A phenylalanine on one of the target's helices, facing hydrophobic side chains of the binder, is the most distinctive residue of this site. The target is a DUF692 family protein from Clostridium, possibly a single domain of it, and the binder is a 76-residue minibinder. All structures and outcomes are computed, and none is measured in the laboratory.

Target sequence: MTEDDIYKRMSNQIQFFKKSLSVPLLLENSPDTPHDREAFDLYPYVMPEQIYKLVVENDVSFLLDITHAKITVKYREWDIYDYIGRLPLDHVVEIHTNGSGHDENGFPMDTHQAMEEEDYELLEWVLNRTSPQIVTLEFNEVGTDDYDKIIYSLEKQLDRIYDICSTR

Starting binder sequence: MIIFRVLDGDGEYLAEVENPKDLRDNLKKSDSYDVDYDEFDDDSLEEVLELFKEAKEEYGFDIIHFNPEGFKPYKL

Backbone model:
Amino acid sequence: MTEDDIYKRMSNQIQFFKKSLSVPLLLENSPDTPHDREAFDLYPYVMPEQIYKLVVENDVSFLLDITHAKITVKYREWDIYDYIGRLPLDHVVEIHTNGSGHDENGFPMDTHQAMEEEDYELLEWVLNRTSPQIVTLEFNEVGTDDYDKIIYSLEKQLDRIYDICSTR
Amino acid sequence: MIIFRVLDGDGEYLAEVENPKDLRDNLKKSDSYDVDYDEFDDDSLEEVLELFKEAKEEYGFDIIHFNPEGFKPYKL
Repeated sequence: MTEDDIYKRMSNQIQFFKKSLSVPLLLENSPDTPHDREAFDLYPYVMPEQIYKLVVENDVSFLLDITHAKITVKYREWDIYDYIGRLPLDHVVEIHTNGSGHDENGFPMDTHQAMEEEDYELLEWVLNRTSPQIVTLEFNEVGTDDYDKIIYSLEKQLDRIYDICSTR
Repeated sequence: MIIFRVLDGDGEYLAEVENPKDLRDNLKKSDSYDVDYDEFDDDSLEEVLELFKEAKEEYGFDIIHFNPEGFKPYKL
């Protein structure tokens, strides 16, 4: 399929559900890995110009997943601030944030671990340039079923996120 | 005003709060409903819509995320 054919298919699907359901639709950016490129037609979910066109021309909202953006720029050898800055930030309704960490080769992962300073710094940069209604922390404490430790980690992360939002 | 949500790695709902101090009192074990329909060709759109209408009537959802895997209804 050509890029125009993919765009038309997506626009038709968006409009079909938009007309038939009475809830907001949020377009989410995808992580652009070699594996995902083989599985999907990623182009309109990765390229800022295409994401912007889809959001504006179809009158839908944007869900910015910050970890997906970190993964994309690592594989594409792009600058994270340049990439995110070209997305439709004025249409962001929801932000997904989590701790990405790094694999053995230095690549960020979508593991949903505890956020670290790097993650909070990037979130703050994004929050200063957006007006979301929802901020979603994705957290999966691997290797423990100690509920009190999980809650403690969640409280610390949300407190930090709240403080960032309060300084805007 | 911002609403803070907490999801686990499987997308299961854990909490929704306006202030982190309320987290412990609002934290629940996963019991959220997640309906995921990953059909994207034009021939199946009406079947997917029927499934979404059934899901909305039975469980409810408030937003739909759109990504390469499809349209994914999500409860706030």

That phenylalanine, target F17, lies against binder helix 2. Binder strands 1 and 3 pair with target strands at V135–L137 and L26–E28, respectively, and binder helix 1 rests near target L158. Each variant carries several substitutions in the binder and is compared with the parent sequence, the best design up to that point.

The first variant combines I2->F, F40->E and F66->Y. Binder I2 packs against target V135 and C165, binder F40 grazes target Q13, and F66 on strand 3 contacts target M10, I14 and L27. The variant is predicted to be strongly deleterious. The binder shifts, and although F2 adds target P132, neither E40 nor Y66 holds a steady contact. A hydroxyl may be unwelcome in the hydrophobic surroundings of position 66.

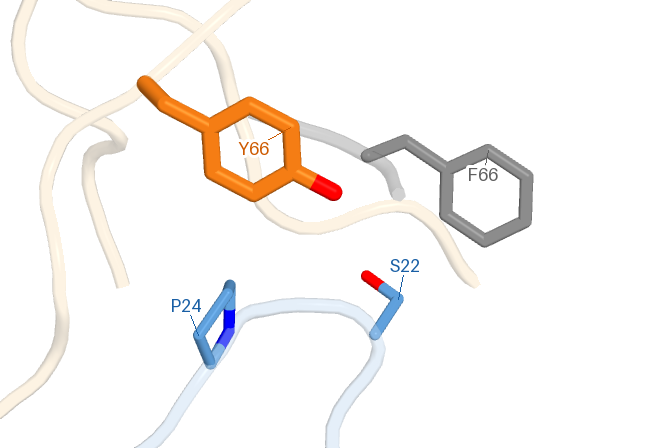
F66->Y near target S22 and P24, with the old binder laid onto the new pose, the old side chain gray, the new one orange and target residues blue. In every panel, a dashed line is a polar contact in that particular model; the text follows the consensus of the predictions, so the two can differ.

Next come L49->I, H65->V and F66->V. On helix 2, L49 touches target F16, S20 and L21, while H65, beside F66, contacts target L26 and L63 and hydrogen bonds to E94. This design is far less likely to bind, by the model. I49 loses contact, and strand 3 slides, bringing V65 to target V23 and V66 to P24. The valines are probably too small to anchor it.

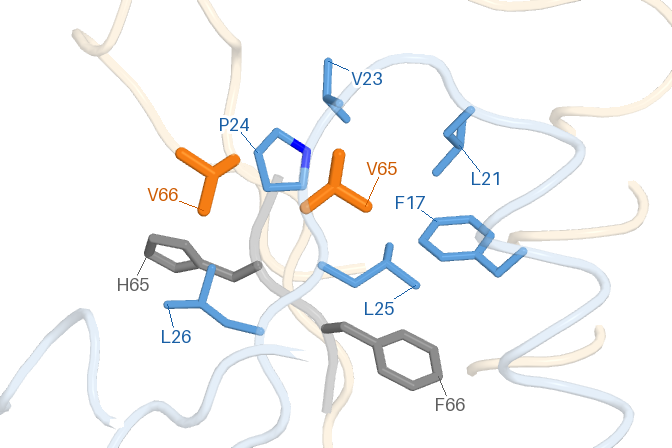
F66->V and H65->V near target V23, P24 and L26, with the old binder laid onto the new pose.

Another variant carries F4->L, V6->I, L49->N and E69->D. On strand 1, F4 meets target V135, I161, Y162 and C165, and V6 meets L154 and L158. L49 lies against target F16, and the loop residue E69 against target F40. The set is predicted to impair binding. In a shifted pose, I6 keeps its partners, but L4 reaches only target L158 and Y162, D69 nearly loses contact, and N49 trades packing for hydrogen bonds to the target backbone. Lost hydrophobic burial is a plausible cause.

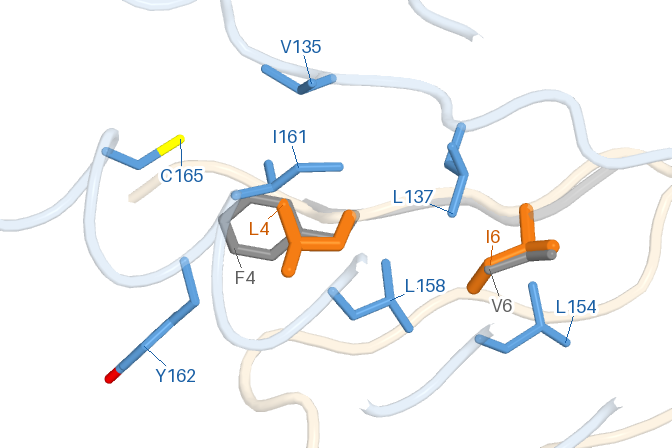
F4->L and V6->I among target V135, L154, L158 and Y162.

I2->F and F66->Y, at the positions facing target C165 and I14, are then joined by D8->F and H65->I. D8 skims target H112 and F139, and H65 bonds to target E94. The result is a poorer predicted binder. F8 gains target F139, N140 and I150, but the pose moves, placing I65 at target L21 and Y66 at L26, I134 and E94. The displacement of strand 3 seems to outweigh the added packing.

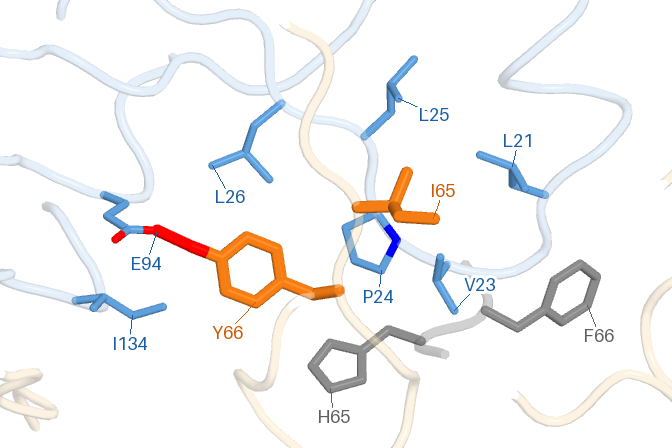
F66->Y and H65->I near target L21, L26 and E94, with the old binder laid onto the new pose.

The following variant has I2->F, F4->Y and F71->Y. I2 and F4 share target V135 and C165, and F71 on strand 4 touches target Q13 and F17. It underperforms severely in silico. The model cannot place the binder reliably, so contacts offer no explanation, though burying new hydroxyls could be costly.

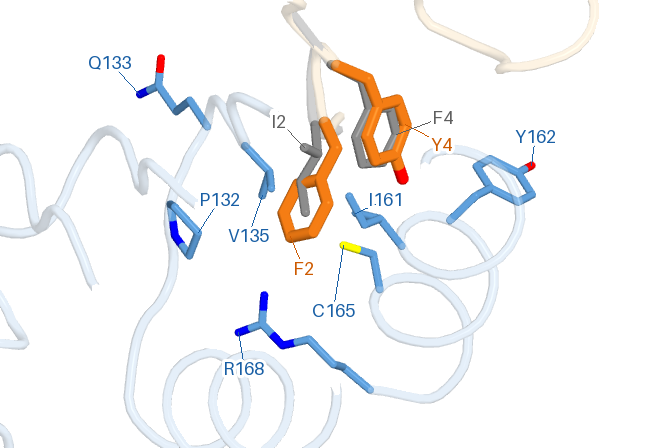
I2->F and F4->Y near target V135, Y162 and C165.

V6->I, L23->V and K56->E are tested together. V6 and the helix 1 residue L23 both contact target L154 and L158, L23 also reaches E155, and K56 on helix 2 brushes target V23. The combination is predicted to be deleterious. I6 retains its contacts and E56 stays peripheral, whereas binder V23 keeps only target L158. Valine's shorter reach and weaker helix preference may both matter.

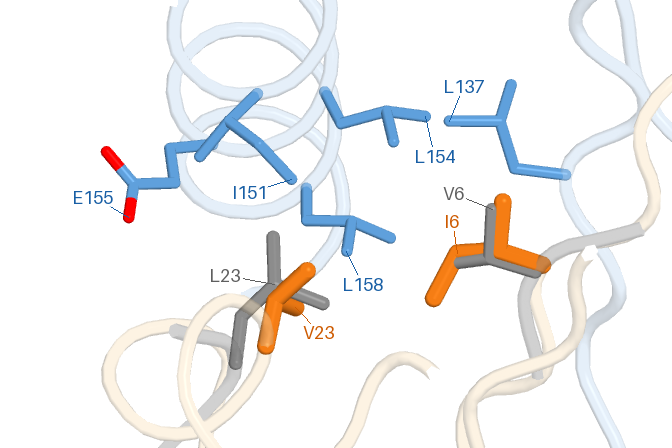
L23->V and V6->I beside target L154, E155 and L158.

I2->S, L7->E and H65->F alter residues that touch target V135 and C165, target T136, and target L26 and E94, respectively. The backbone of L7 also pairs with target L137 and F139. By the model, binding becomes much less likely. No dependable pose emerges, leaving the cause open, although a glutamate at position 7 might be repelled by target E138.

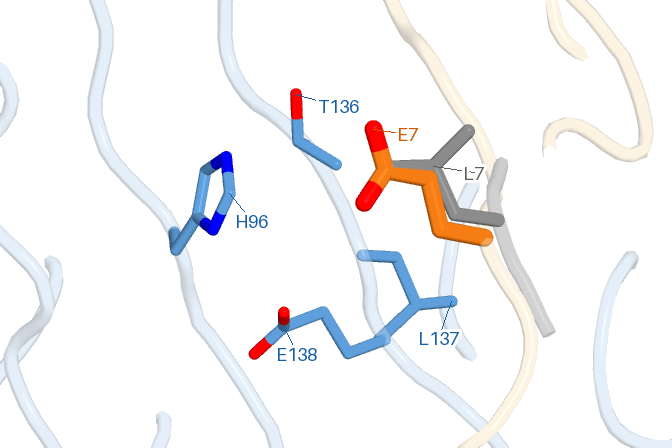
L7->E near target H96, T136 and E138.

In the variant with F52->H, D62->N and I64->V, the original F52 on helix 2 packs against target F17 and L21. On strand 3, D62 grazes target V23 and P24, and I64 contacts V23 and L25. It is a poorer predicted binder than the parent sequence. H52 hardly reaches target F17, V64 keeps only backbone bonding to L26, and N62 bonds to E28 in an altered pose. The new polar contacts apparently cannot replace the hydrophobic ones.

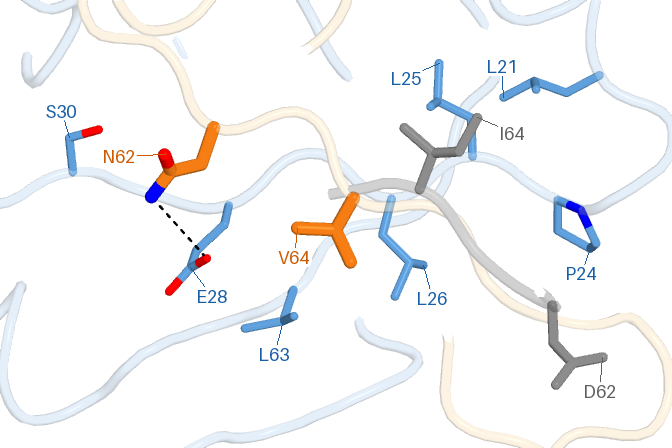
I64->V and D62->N near target L25, L26 and E28.

G9->L, D62->V, I63->V and F66->Y follow. The loop residue G9 lies loosely by target H112 and N140, D62 and I63 sit by target P24, and F66 pairs with target L26 and E28. These substitutions are predicted to impair binding. L9 meets target H112 and V63 meets L63. V62 takes over the backbone bonds to target P24 and L26, while Y66 keeps M10 and L27 but bonds to S30. This suggests a slipped strand, and every variant with Y66 has lost the original pairing.

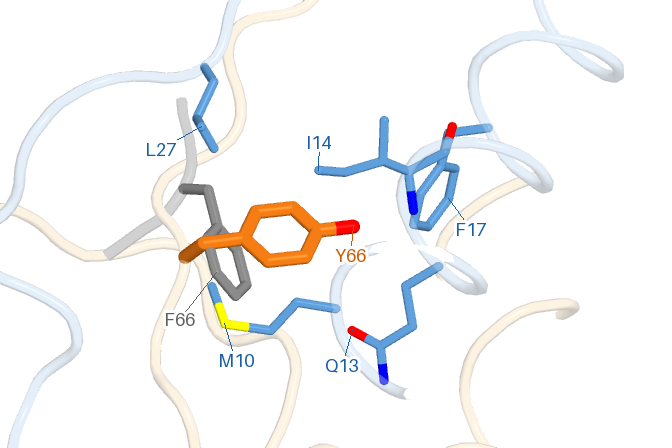
F66->Y near target M10, Q13 and L27, with the old binder laid onto the new pose.

The next variant brings together L7->I, D8->N, K56->I and E69->Y. L7 touches target T136 and E69 touches target F40, while D8 and K56 only skim target F139 and V23, respectively. It outperforms the parent sequence in silico and replaces it, with all four substitutions carried forward. I7 keeps the strand pairing and adds target E138, I56 packs against L21 and V23, and Y69 spans target F40 and L42. N8 remains marginal. Broader packing probably helps, though no single substitution can be credited.

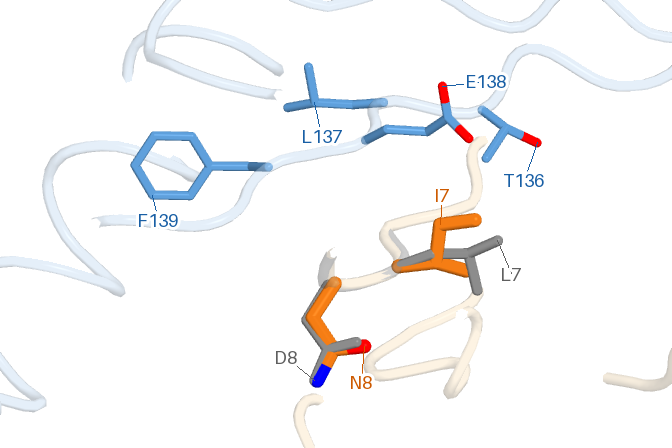
L7->I and D8->N along target T136, L137, E138 and F139.

I2->T, V6->S and Y69->L then change residues facing target V135 and C165, L154 and L158, and F40 and L42, respectively. A strongly deleterious effect is predicted. T2 exchanges its packing for a hydrogen bond to the target P132 backbone, S6 scarcely reaches the leucines, and L69 loses target L42. Small polar side chains likely leave the surface beneath strand 1 poorly covered.

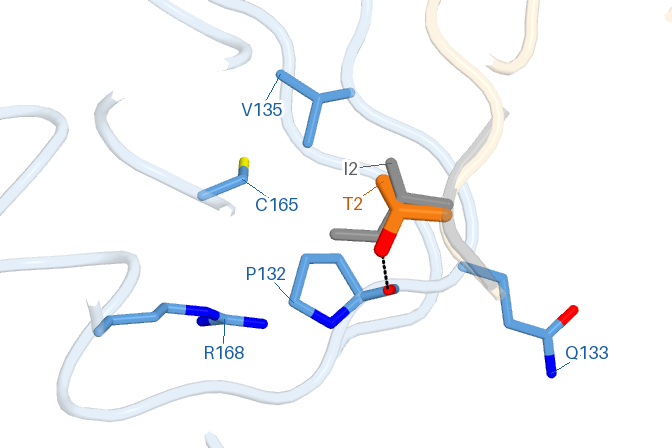
I2->T near target P132, V135 and C165.

A further variant contains R5->L, E18->D, K53->R and F61->L. R5 contacts target I134 and T136 and pairs with V135 and L137. E18, K53 and F61 lightly touch target Y162, S20 and V23, respectively. This is a much poorer predicted binder. R53 bonds to the target S20 backbone, and D18 and L61 stay marginal. L5 turns to target L137 and L154, and binder M1 takes the place of I2. Strand 1 appears to slip register, perhaps because leucine favors its hydrophobic face.

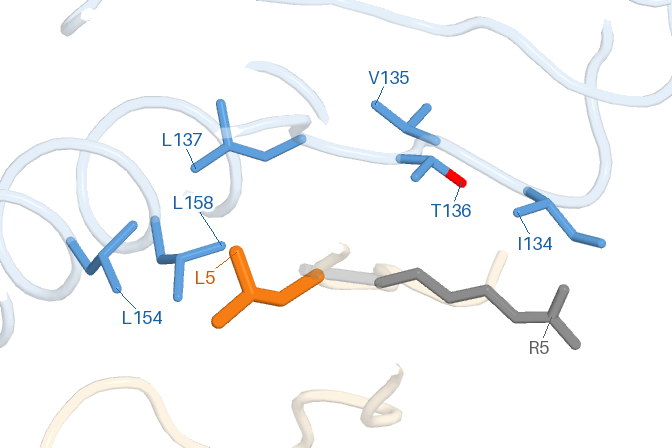
R5->L near target T136, L137 and L154.

L14->S, E39->L and F52->L come next. L14 on strand 2 has no steady partner, the loop residue E39 forms a salt bridge with target R9, and F52 contacts target F17 and L21. The set is predicted to be beneficial, and all three substitutions enter the parent sequence. L39 packs against target R9 and M10 and makes backbone hydrogen bonds with R9 and Q13, while binder F40 gains target M1 and R9. L52 keeps its partners and S14 stays clear of the target. A better seated loop may explain the gain, although the substitutions are not tested separately.

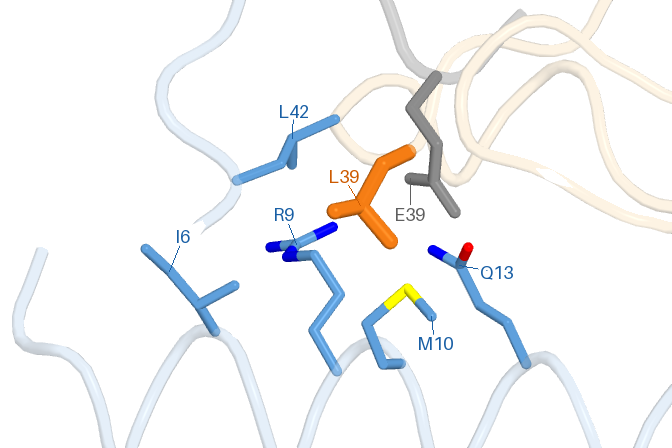
E39->L among target I6, R9, M10 and Q13.

Against this parent sequence, I3->L, R5->Y, G9->N and I64->V are introduced. I3 pairs with target Q133 and V135, R5 now forms a salt bridge with target E94, the G9 backbone bonds to N140, and I64 contacts L21, V23 and L25. The variant underperforms by a wide margin in silico. Strand pairing survives, but Y5 loses the salt bridge, N9 switches to target H112, and V64 packs only against L25. As before, valine seems too short for position 64.

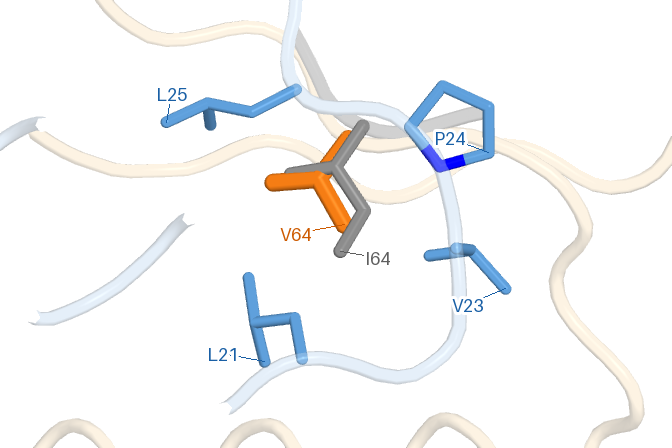
I64->V beside target L21, V23 and L25.

R24->Y, E46->L, D62->I and P68->L form another variant. R24 on helix 1 makes a salt bridge with target D148 and touches I151, E46 contacts target F16, D62 grazes V23, and the loop residue P68 rests on target F40, L42 and Y45. Binding is predicted to be greatly impaired. Y24 keeps only target I151, L46 and I62 contribute little, and L68 moves to target L27, Y45 and I51. Losing the charge pair and the proline's rigidity could each be responsible.

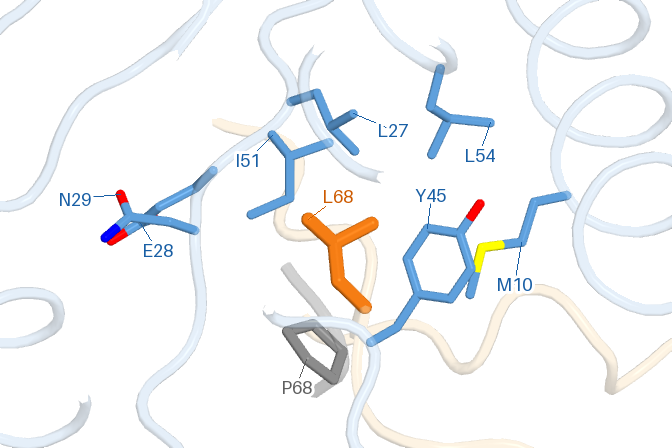
P68->L near target L27, Y45 and I51, with the old binder laid onto the new pose.

Y37->F, L51->E and L76->I are also combined. The loop residue Y37 contacts target Q13 and F17 and hydrogen bonds to Q13, L51 has no steady partner, and L76 touches target I134. The change is predicted to be about neutral, and the parent sequence is retained. F37 and I76 keep their packing and E51 stays out of contact, which suggests that the hydrogen bond from Y37 is dispensable.

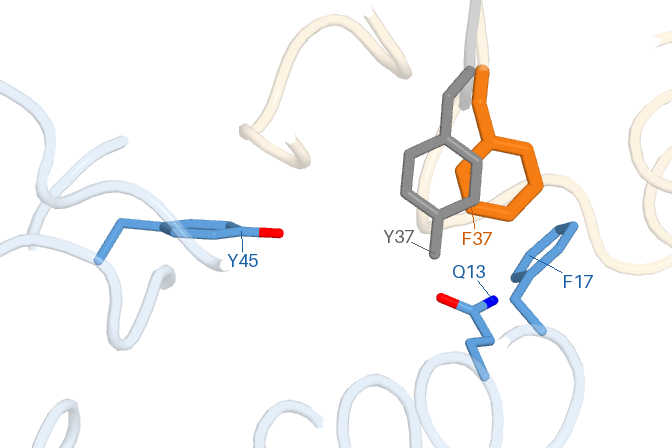
Y37->F near target Q13, F17 and Y45.

The best design overall carries L7->I, D8->N, L14->S, E39->L, F52->L, K56->I and E69->Y. It is a far better predicted binder than the starting design, and its interface is modelled with confidence.

Final binder sequence: MIIFRVINGDGEYSAEVENPKDLRDNLKKSDSYDVDYDLFDDDSLEEVLELLKEAIEEYGFDIIHFNPYGFKPYKL

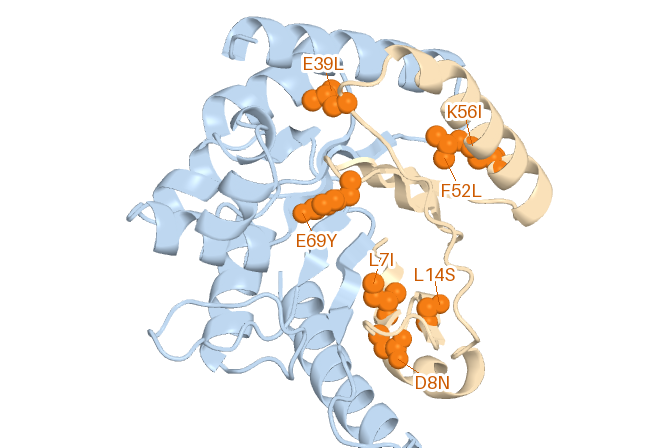
The whole final complex, with the target pale blue, the binder pale orange and side chains that differ from the start as orange spheres.

The predictions favor a binder that holds both strands in register against the target. Strand 1 does best with hydrophobic I2, F4 and V6 over target V135, Y162 and L158, with I7 at T136 and E138, and with arginine at position 5 near target E94. Strand 3 favors I64 against target V23 and L25, H65 bonded to E94, and F66 against I14 and L27.

Around target F17 and L21, the model prefers nonpolar L45, L49 and L52, with I56 at target V23. It also favors L23 and R24 against the target helix bearing D148 and L154, L39 beside target R9 and M10, and P68 and Y69 by target F40. Because substitutions are always grouped, these preferences are inferences. The predictions argue against polar side chains at positions 2, 6, 49 and 52, shorter ones at 23 and 64, and tyrosine or valine at 66.